User: The target is a DUF3887 domain-containing protein from Bacteroidaceae.

Target sequence: MKQMMLLICCLLPIFSSCSSDESSTANFTVRYQEHSPWTIDPAIVETILEYQDQQQLINNSIPITIDHAELTDEDLRDMAMQAAGQAFQNMEKYDYNQVIRDAGLSVSEPVTLTISYQVGLIGNWGDDFISYVSFPLKINLQ

Starting nanobody, numbered sequentially along the chain: QVQLVESGGGLVQPGRSLRLSCAASGYTISGRIMAWYRQAPGKQRELVASIFRSGLTKYADSVKGRFTISRDNGKNTVYLQMNSLKPEDTAVYYCNVPFRDYWGQGTQVTVSS

A model of the two together, with the target as the first chain:
């Protein structure tokens, strides 16, 4: 049965039964959204973000591929979740206390810095950002 | 290939001023953290000044009030204005891209009467 269907597919150019491995890729960008506490030295937040940028953890393209051609909004949200998970896993590999110390910075007392990121798509002309999901990274600074 | 070229060093008397320049190529400094370090003979390299994306600046205690870091994004260049120079400021001065191993050859500053 399958062998005959393959032969028929190859001989009939109008057939729709031949499998095609259609897939779609969306290139997600992770970018800074906000942080808390707002009272933290802004140099600390800037230092962490600059480090993340230079490690290609933010403001960089994260390709996500799924195995069908038409992308719904639900598909895009699920793909953005996957990109967020990858970004979070890569972000938590780094020692951010060492990052700020290397920049000559410190905190006067222990604090949990929470940085929130949004994950989305940049429009065709580079002037729009469509956010699908957000995620936090918590950093215990000492 | 990233290249950082420091210039503006020299021999000056105590109390005088110098302005160092760091021209970057192969790397865009706009929106980035940039820093100056110095290394005196027999000492480890030490952070002198940093300039942040926001324009915020930070300084080592030993140079606060005397040194000013700045940049010109149009020239892709970072500056260090050094006023009221002291003999203990004698060192080779380097600019650096924080979190990357990008260093220039440095420029010698000697403060001596």
């Amino acid at each position: 049965m399958k062998q005959m269907m393959l032969l028929i597919c190859c001989l009939l150019p109008i057939f729709s039964s031949c499998s095609s491995d259609e897939s779609s890729t969306a290139n997600f960008t992770v970018r800074y959204q906000e942080h808390s506490p707002w009272t933290i030295d802004p140099a600390i937040v800037e230092t962490i973000l600059e480090y993340q940028d230079q490690q290609q953890l933010i403001n960089n393209s994260i390709p996500i591929t799924i195995d069908h051609a038409e992308l719904t909004d639900e598909d895009l949200r699920d793909m953005a979740m996957q990109a967020a998970g990858q970004a979070f896993q890569n972000m938590e590999k780094y020692d951010y206390n060492q990052v700020i110390r290397d920049a000559g910075l410190s905190v006067s007392e222990p604090v949990t810095l929470t940085i929130s990121y949004q994950v989305g798509l940049i429009g065709n002309w580079g002037d729009d950002f469509i956010s699908y999901v957000s995620f936090p990274l918590k950093i215990n600074l000492q | 290939q990233v290249q950082l070229v420091e210039s503006g060093g020299g021999l000056v008397q105590p109390g005088r001023s110098l302005r160092l320049s760091c021209a970057a190529s192969g790397y865009t400094i706009s929106g980035r953290i940039m820093a100056w370090y110095r290394q005196a003979p027999g000492k480890q390299r030490e952070l002198v000044a940093s300039i942040f994306r926001s324009g915020l600046t930070k300084y080592a205690d030993s140079v606060k009030g005397r040194f000013t870091i700045s940049r010109d994004n149009g020239k892709n260049t970072v500056y260090l204005q050094m006023n009221s120079l002291k003999p203990e400021d004698t060192a080779v001065y380097y600019c650096n891209v924080p979190f990357r191993d990008y260093w220039g050859q440095g420029t010698q500053v000697t403060v001596s009467s």

Model: All the structures and effects described here are computed predictions, not experimental measurements.

User: What does Leu56→Met do in the nanobody's CDR2?

Model: Leu56 rests against target Ala43. The mutation is predicted to diminish binding, so the starting design remains the baseline. The variant has no reliable binding pose, leaving its contacts unknown. A branched leucine may fit this spot better than a longer, more flexible methionine.

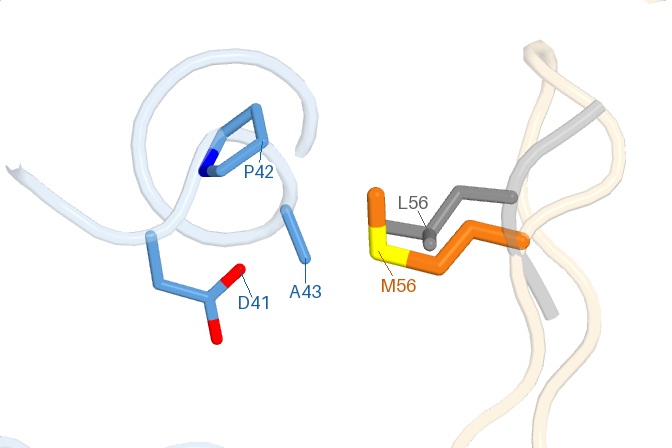
Leu56→Met near target Asp41, Pro42 and Ala43, with the old side chain gray, the new one orange and target residues blue. Throughout, dashed lines are the polar contacts of just the one model drawn; the text goes by what most predictions agree on, which may be fewer bonds.

User: What about Arg32→Phe together with Ser54→Asn?

Model: Arg32 in CDR1 forms salt bridges with target Glu50 and Asp53, while Ser54 in CDR2 makes backbone and side-chain hydrogen bonds to target Glu46. This variant is a poorer predicted binder and is dropped. Its placement is uncertain. Phenylalanine cannot pair with acidic residues, and asparagine may disturb the hydrogen bonding, but the two effects cannot be separated.

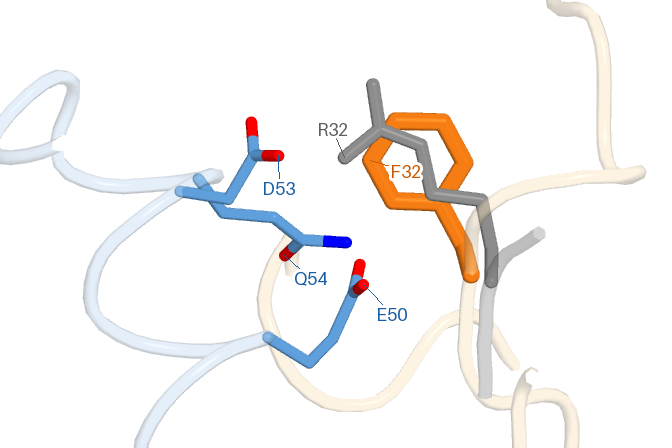
Arg32→Phe, overlaid on the earlier pose, with target Glu50, Asp53 and Gln54.

User: How do Lys58→Asp and Arg100→Gln fare as a pair?

Model: Lys58 in CDR2 makes a salt bridge with target Asp41 and touches target Leu105, and Arg100 in CDR3 lies against target Gln54. Predicted affinity is lower, and the baseline stands. No dependable pose emerges. Aspartate would plausibly repel Asp41, although either mutation could contribute.

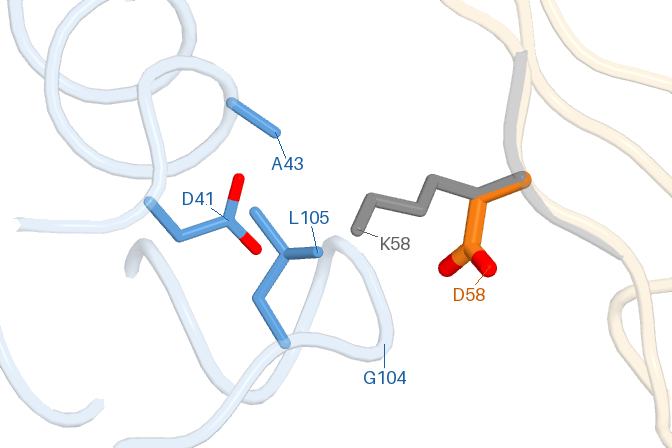
Lys58→Asp, overlaid on the earlier pose, with target Asp41, Ala43 and Leu105.

User: What happens with Phe52→Tyr?

Model: Phe52 in CDR2 contacts target Ala43, Glu46 and Leu105. The mutation is predicted to boost binding greatly, and this variant becomes the baseline. Tyrosine stays against Ala43 and Glu46 but no longer touches Leu105. Its hydroxyl may suit this partly polar helix surface, though the contacts alone do not explain so large a gain.

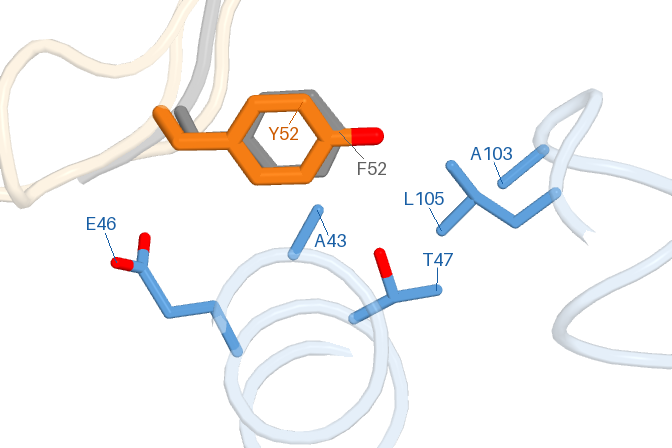
Phe52→Tyr among target Ala43, Glu46, Thr47 and Leu105.

User: And Ile33→Val?

Model: Ile33 in CDR1 lies along target Glu46, Thr47 and Glu50. The result is a large predicted loss, so isoleucine stays. The variant cannot be placed with confidence. Valine is one carbon smaller, and in this baseline that extra bulk may help seat the loop on the helix.

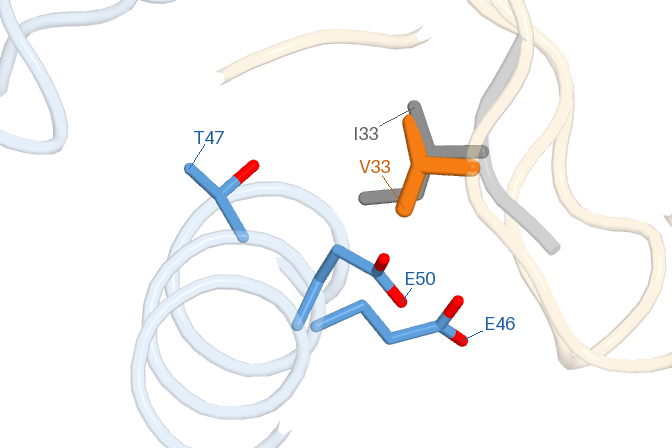
Ile33→Val beside target Glu46, Thr47 and Glu50.

User: What comes of combining Ile33→Ala and Arg53→Asn?

Model: Ile33 covers that same stretch of helix, and Arg53 in CDR2 has a backbone hydrogen bond to target Glu46. Predicted affinity is much lower, and neither mutation is kept. There is no trustworthy pose to inspect. Alanine may give up packing, and asparagine may alter the loop's shape, but their shares are unknown.

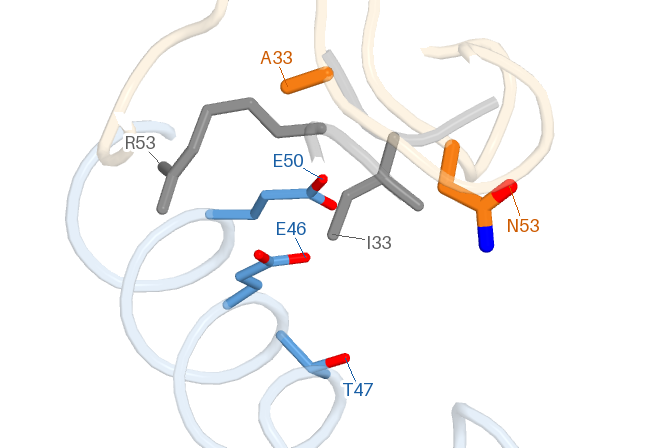
Ile33→Ala and Arg53→Asn with target Glu46, Thr47 and Glu50.

User: How does Lys58→Tyr compare with the baseline?

Model: Lys58 still pairs with target Asp41 and leans on target Leu105. The mutation is predicted to be very harmful, so lysine is retained. No clear binding arrangement is found. The likely cost is the positive charge facing Asp41, and a rigid ring may also fit poorly.

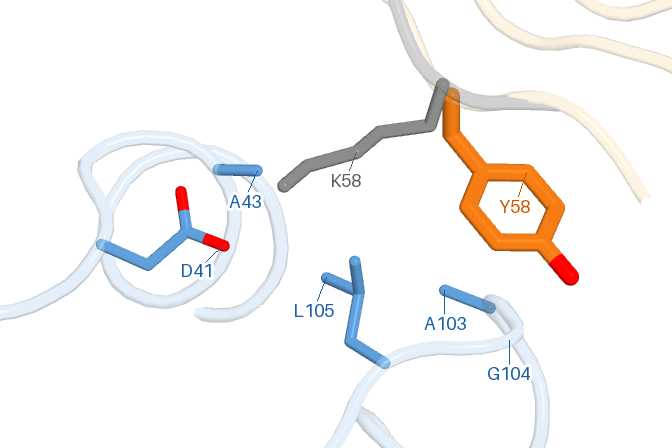
Lys58→Tyr, superimposed on the earlier pose, near target Asp41, Ala43 and Leu105.

User: What is the effect of Tyr52→Glu?

Model: Tyr52 sits against target Ala43 and Glu46. With glutamate, the nanobody is a far poorer predicted binder, and the baseline is unchanged. The pose is unresolved, but the swap probably both removes aromatic packing and brings a negative charge close to Glu46.

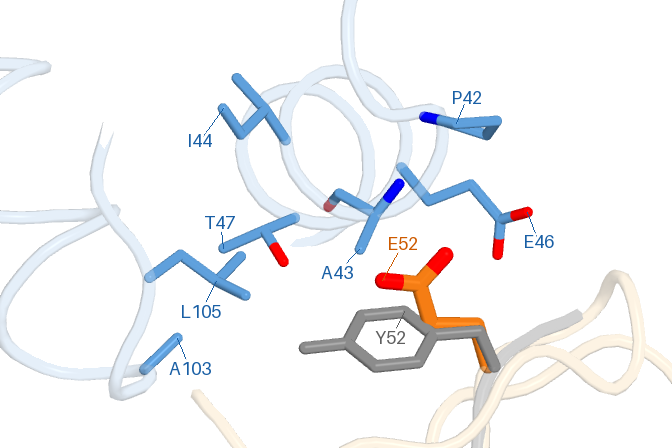
Tyr52→Glu, superimposed on the earlier pose, near target Ala43, Glu46 and Thr47.

User: What does Ser54→Ala do?

Model: Ser54 holds target Glu46 through backbone and side-chain hydrogen bonds. The mutation is predicted to diminish binding and is set aside. Alanine only grazes Glu46, and the hydrogen bonds are gone. This suggests that the serine hydroxyl both engages the carboxylate and helps position the backbone.

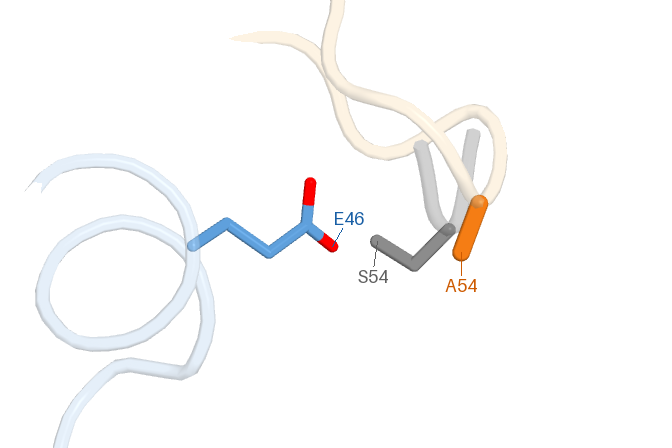
Ser54→Ala next to target Glu46.

User: And Pro98→Met, in CDR3?

Model: In the baseline, Pro98 makes a backbone hydrogen bond to target Gln54. The mutation brings a predicted gain and joins Tyr52 in the new baseline. Methionine gives up that bond and packs against target Ala103. Elsewhere, nanobody Tyr52 gains a hydrogen bond to target Thr47, and Lys58 reaches target Ala43. The longer nonpolar side chain may add hydrophobic contact while letting CDR2 settle more closely.

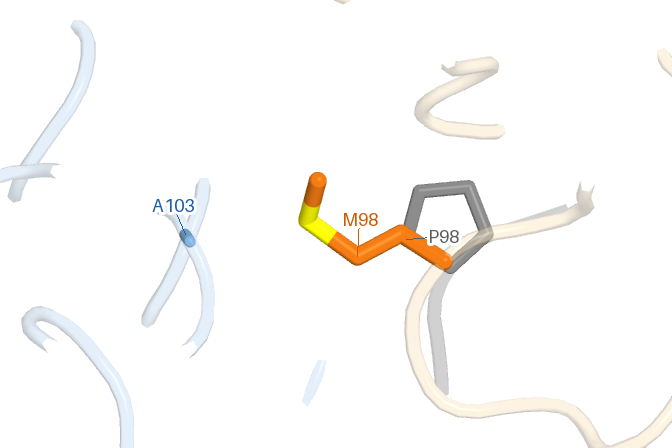
Pro98→Met next to target Ala103.

User: What does Ile33→Val do on this baseline?

Model: Here Ile33 packs only against target Glu50. Predicted affinity is lower with valine, so the variant is not adopted. Valine still touches Glu50, and nanobody Tyr52 adds packing against target Thr47. These contacts do not account for the loss.

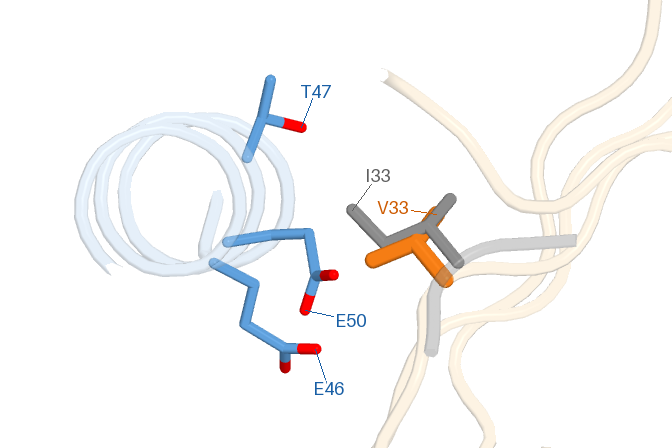
Ile33→Val alongside target Glu46, Thr47 and Glu50.

User: How about Gly31→Ser with Phe99→Leu?

Model: Gly31 in CDR1 hardly reaches target Glu50, whereas Phe99 in CDR3 nestles among target Thr47, Glu50, Tyr51, Gln54 and Val99. The pair is predicted to be harmful and is discarded. Ser31 is as peripheral as the glycine. Leu99 keeps Tyr51 and picks up target Asp102, but loses the ring's other partners. That makes position 99 the likelier cause, though this variant does not isolate it.

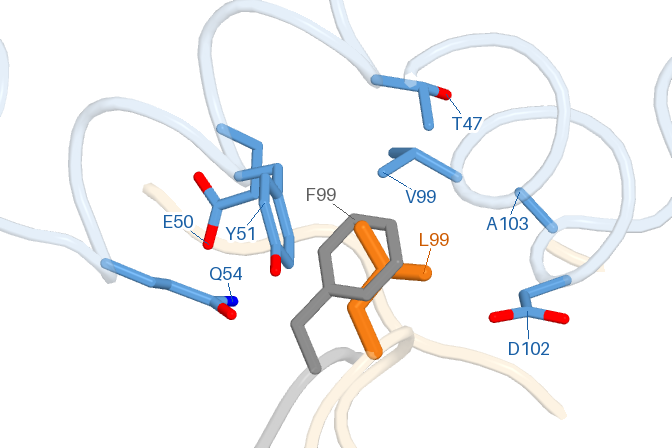
Phe99→Leu among target Thr47, Glu50, Tyr51, Gln54, Val99 and Asp102.

User: What follows from Ser54→Leu plus Arg100→Asp?

Model: Ser54 is hydrogen-bonded to target Glu46, and Arg100 now both packs against and hydrogen-bonds to target Gln54. The outcome is a predicted loss, leaving the baseline in place. Each new residue only brushes the former partner. Nanobody Lys58 also loses target Ala43, while Ile33 gains contact with target Glu46 and Met98 a backbone hydrogen bond to target Gln54. Losing the serine's bonds fits the alanine result, but an added negative charge near an acidic helix may matter too.

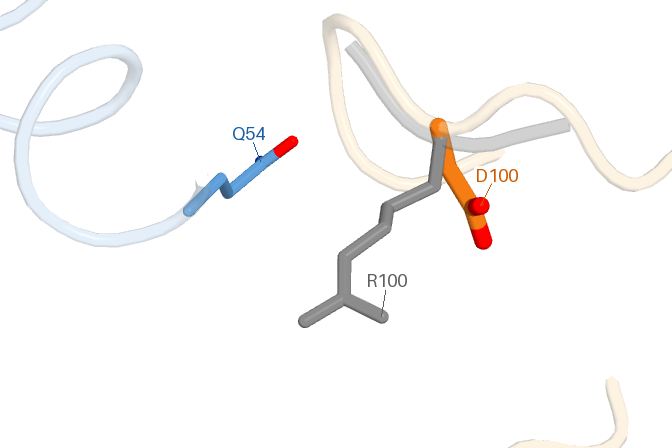
Arg100→Asp beside target Gln54.

User: What about Ile33→Val plus Arg100→Ser?

Model: Ile33 touches target Glu50, and Arg100 has its packing and hydrogen bond with target Gln54. This variant is a better predicted binder, and both mutations enter the baseline. Val33 packs against Glu50 and adds a backbone hydrogen bond to it, Ser100 scarcely meets Gln54, and nanobody Tyr52 gains packing against target Thr47.

Valine alone gives a predicted loss on the same background, so Ser100 makes the difference when Val33 is present. Perhaps removing the long arginine lets CDR1 approach the helix differently. Whether serine would help without valine is unknown.

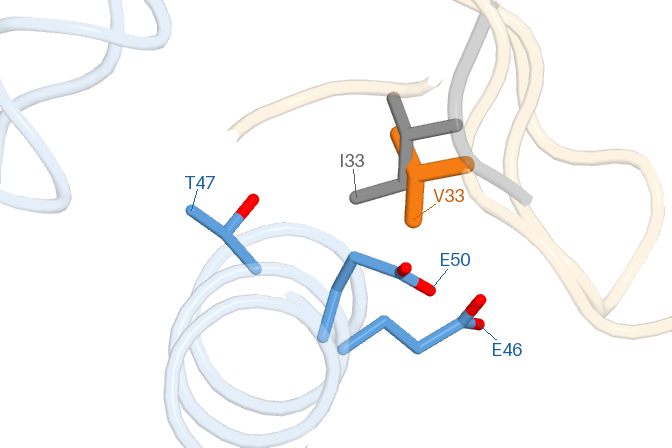
Ile33→Val shown with target Glu46, Thr47 and Glu50.

User: How do Val33→Thr and Lys58→Asn do together?

Model: Val33 has its packing and backbone bond with target Glu50, while Lys58 pairs with target Asp41 and contacts target Ala43 and Leu105. The combination is predicted to diminish binding sharply and is not carried forward. No reliable pose is available. Asparagine cannot preserve the salt bridge, and threonine puts a hydroxyl in place of a methyl group, so either could be responsible.

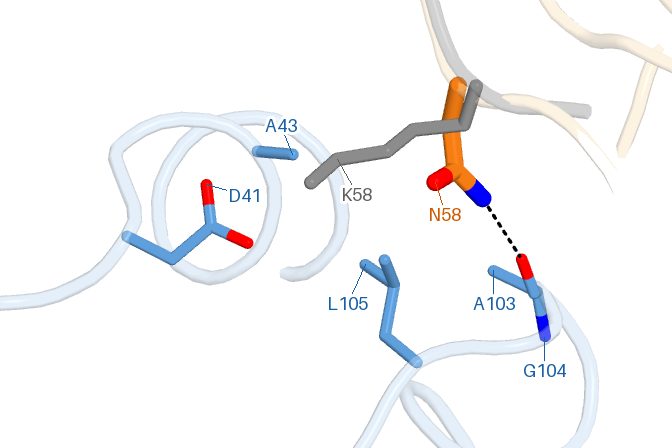
Lys58→Asn near target Asp41, Ala43 and Leu105.

User: What happens with Phe99→Ile?

Model: Phe99 spans target Thr47, Glu50, Tyr51, Gln54 and Val99. Predicted affinity is far lower, so phenylalanine remains. The variant's position on the target is uncertain. As the leucine variant also suggests, a smaller, branched side chain probably cannot cover the surface that the flat ring does.

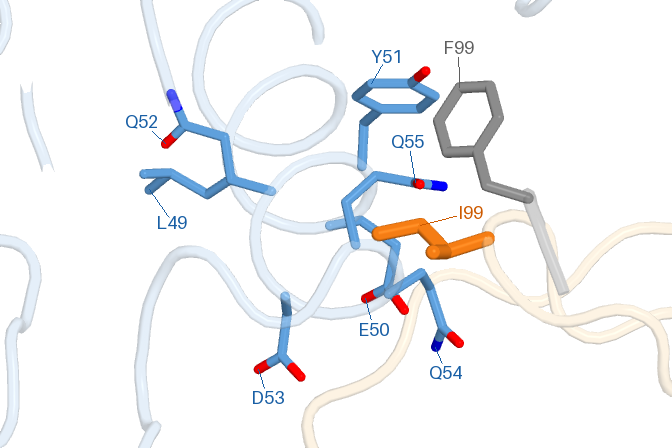
Phe99→Ile, placed on the earlier pose, with target Glu50, Tyr51 and Gln54.

User: And Tyr27→Phe?

Model: Tyr27 in CDR1 makes only glancing contact with target Gln54. The mutation is predicted to be harmless but offers no clear gain, so the baseline holds. Phe27 has no consistent partner on the target. Nanobody Val33 gains contact with target Glu46, and target Glu50 touches nanobody Val97 instead of Phe99. The hydroxyl seems to matter little at this edge of the interface.

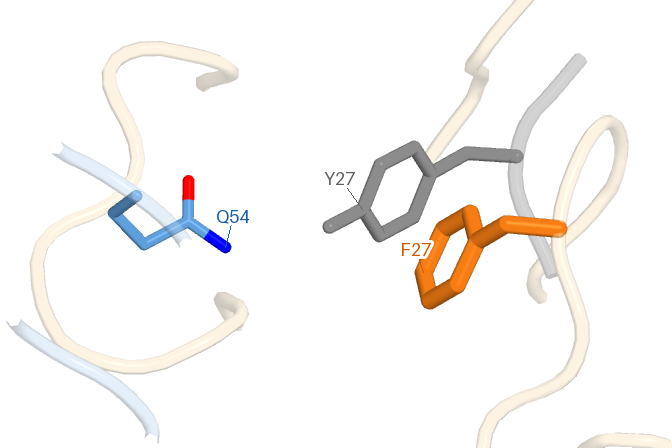
Tyr27→Phe near target Gln54.

User: What does Lys58→Ile do?

Model: Lys58 forms its salt bridge with target Asp41 and lies against target Ala43 and Leu105. The mutation gives a large predicted loss and is rejected. The new contacts cannot be assigned reliably. Isoleucine offers nonpolar surface but no charge, which supports the inference that the pairing with Asp41 matters.

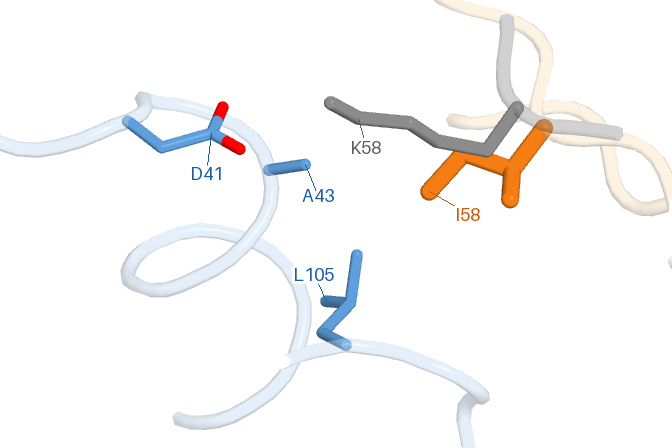
Lys58→Ile beside target Asp41, Ala43 and Leu105.

User: Which design comes out best overall?

Model: It is the baseline carrying Ile33→Val, Phe52→Tyr, Pro98→Met and Arg100→Ser. It is a far better predicted binder than the starting nanobody, and its interface is modelled with confidence.

Final sequence: QVQLVESGGGLVQPGRSLRLSCAASGYTISGRVMAWYRQAPGKQRELVASIYRSGLTKYADSVKGRFTISRDNGKNTVYLQMNSLKPEDTAVYYCNVMFSDYWGQGTQVTVSS

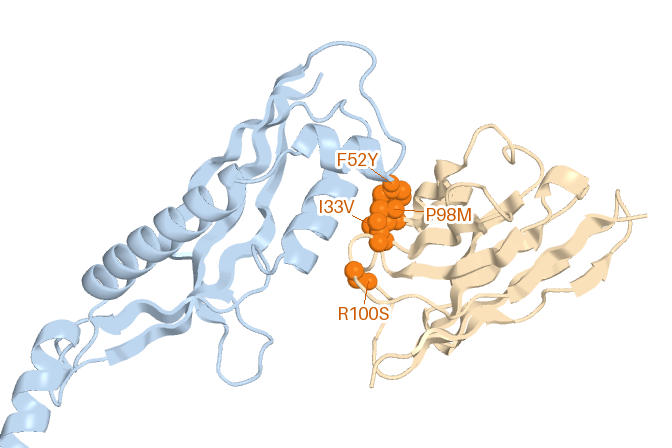
The whole final complex, with the target pale blue, the nanobody pale orange and the side chains that differ from the start as orange spheres.

User: What does this target want from a binder?

Model: The predictions favor a binder that meets an acidic, largely helical surface with positive charges, hydrogen-bond donors and aromatic rings. Nanobody position 58 favors lysine opposite target Asp41, and every variant replacing it has lower predicted affinity. Arg32 pairs with target Glu50 and Asp53, although its contribution is never isolated. Target Glu46 takes hydrogen bonds from the CDR2 backbone at positions 53 and 54 and from the Ser54 hydroxyl.

For packing, the predictions favor tyrosine at 52 against target Ala43, Glu46 and Thr47, and phenylalanine at 99 against the patch around target Tyr51. Nanobody Leu56 covers target Pro42 and Ala43, while Met98 and framework Leu47 meet target Ala103. Position 33 depends on context: valine is favored together with Ser100, but isoleucine does better while Arg100 is present.

The predictions argue against removing the charge at 58, placing an acidic residue at 52, losing the hydroxyl at 54, putting methionine at 56, or trading the ring at 99 for a branched aliphatic side chain.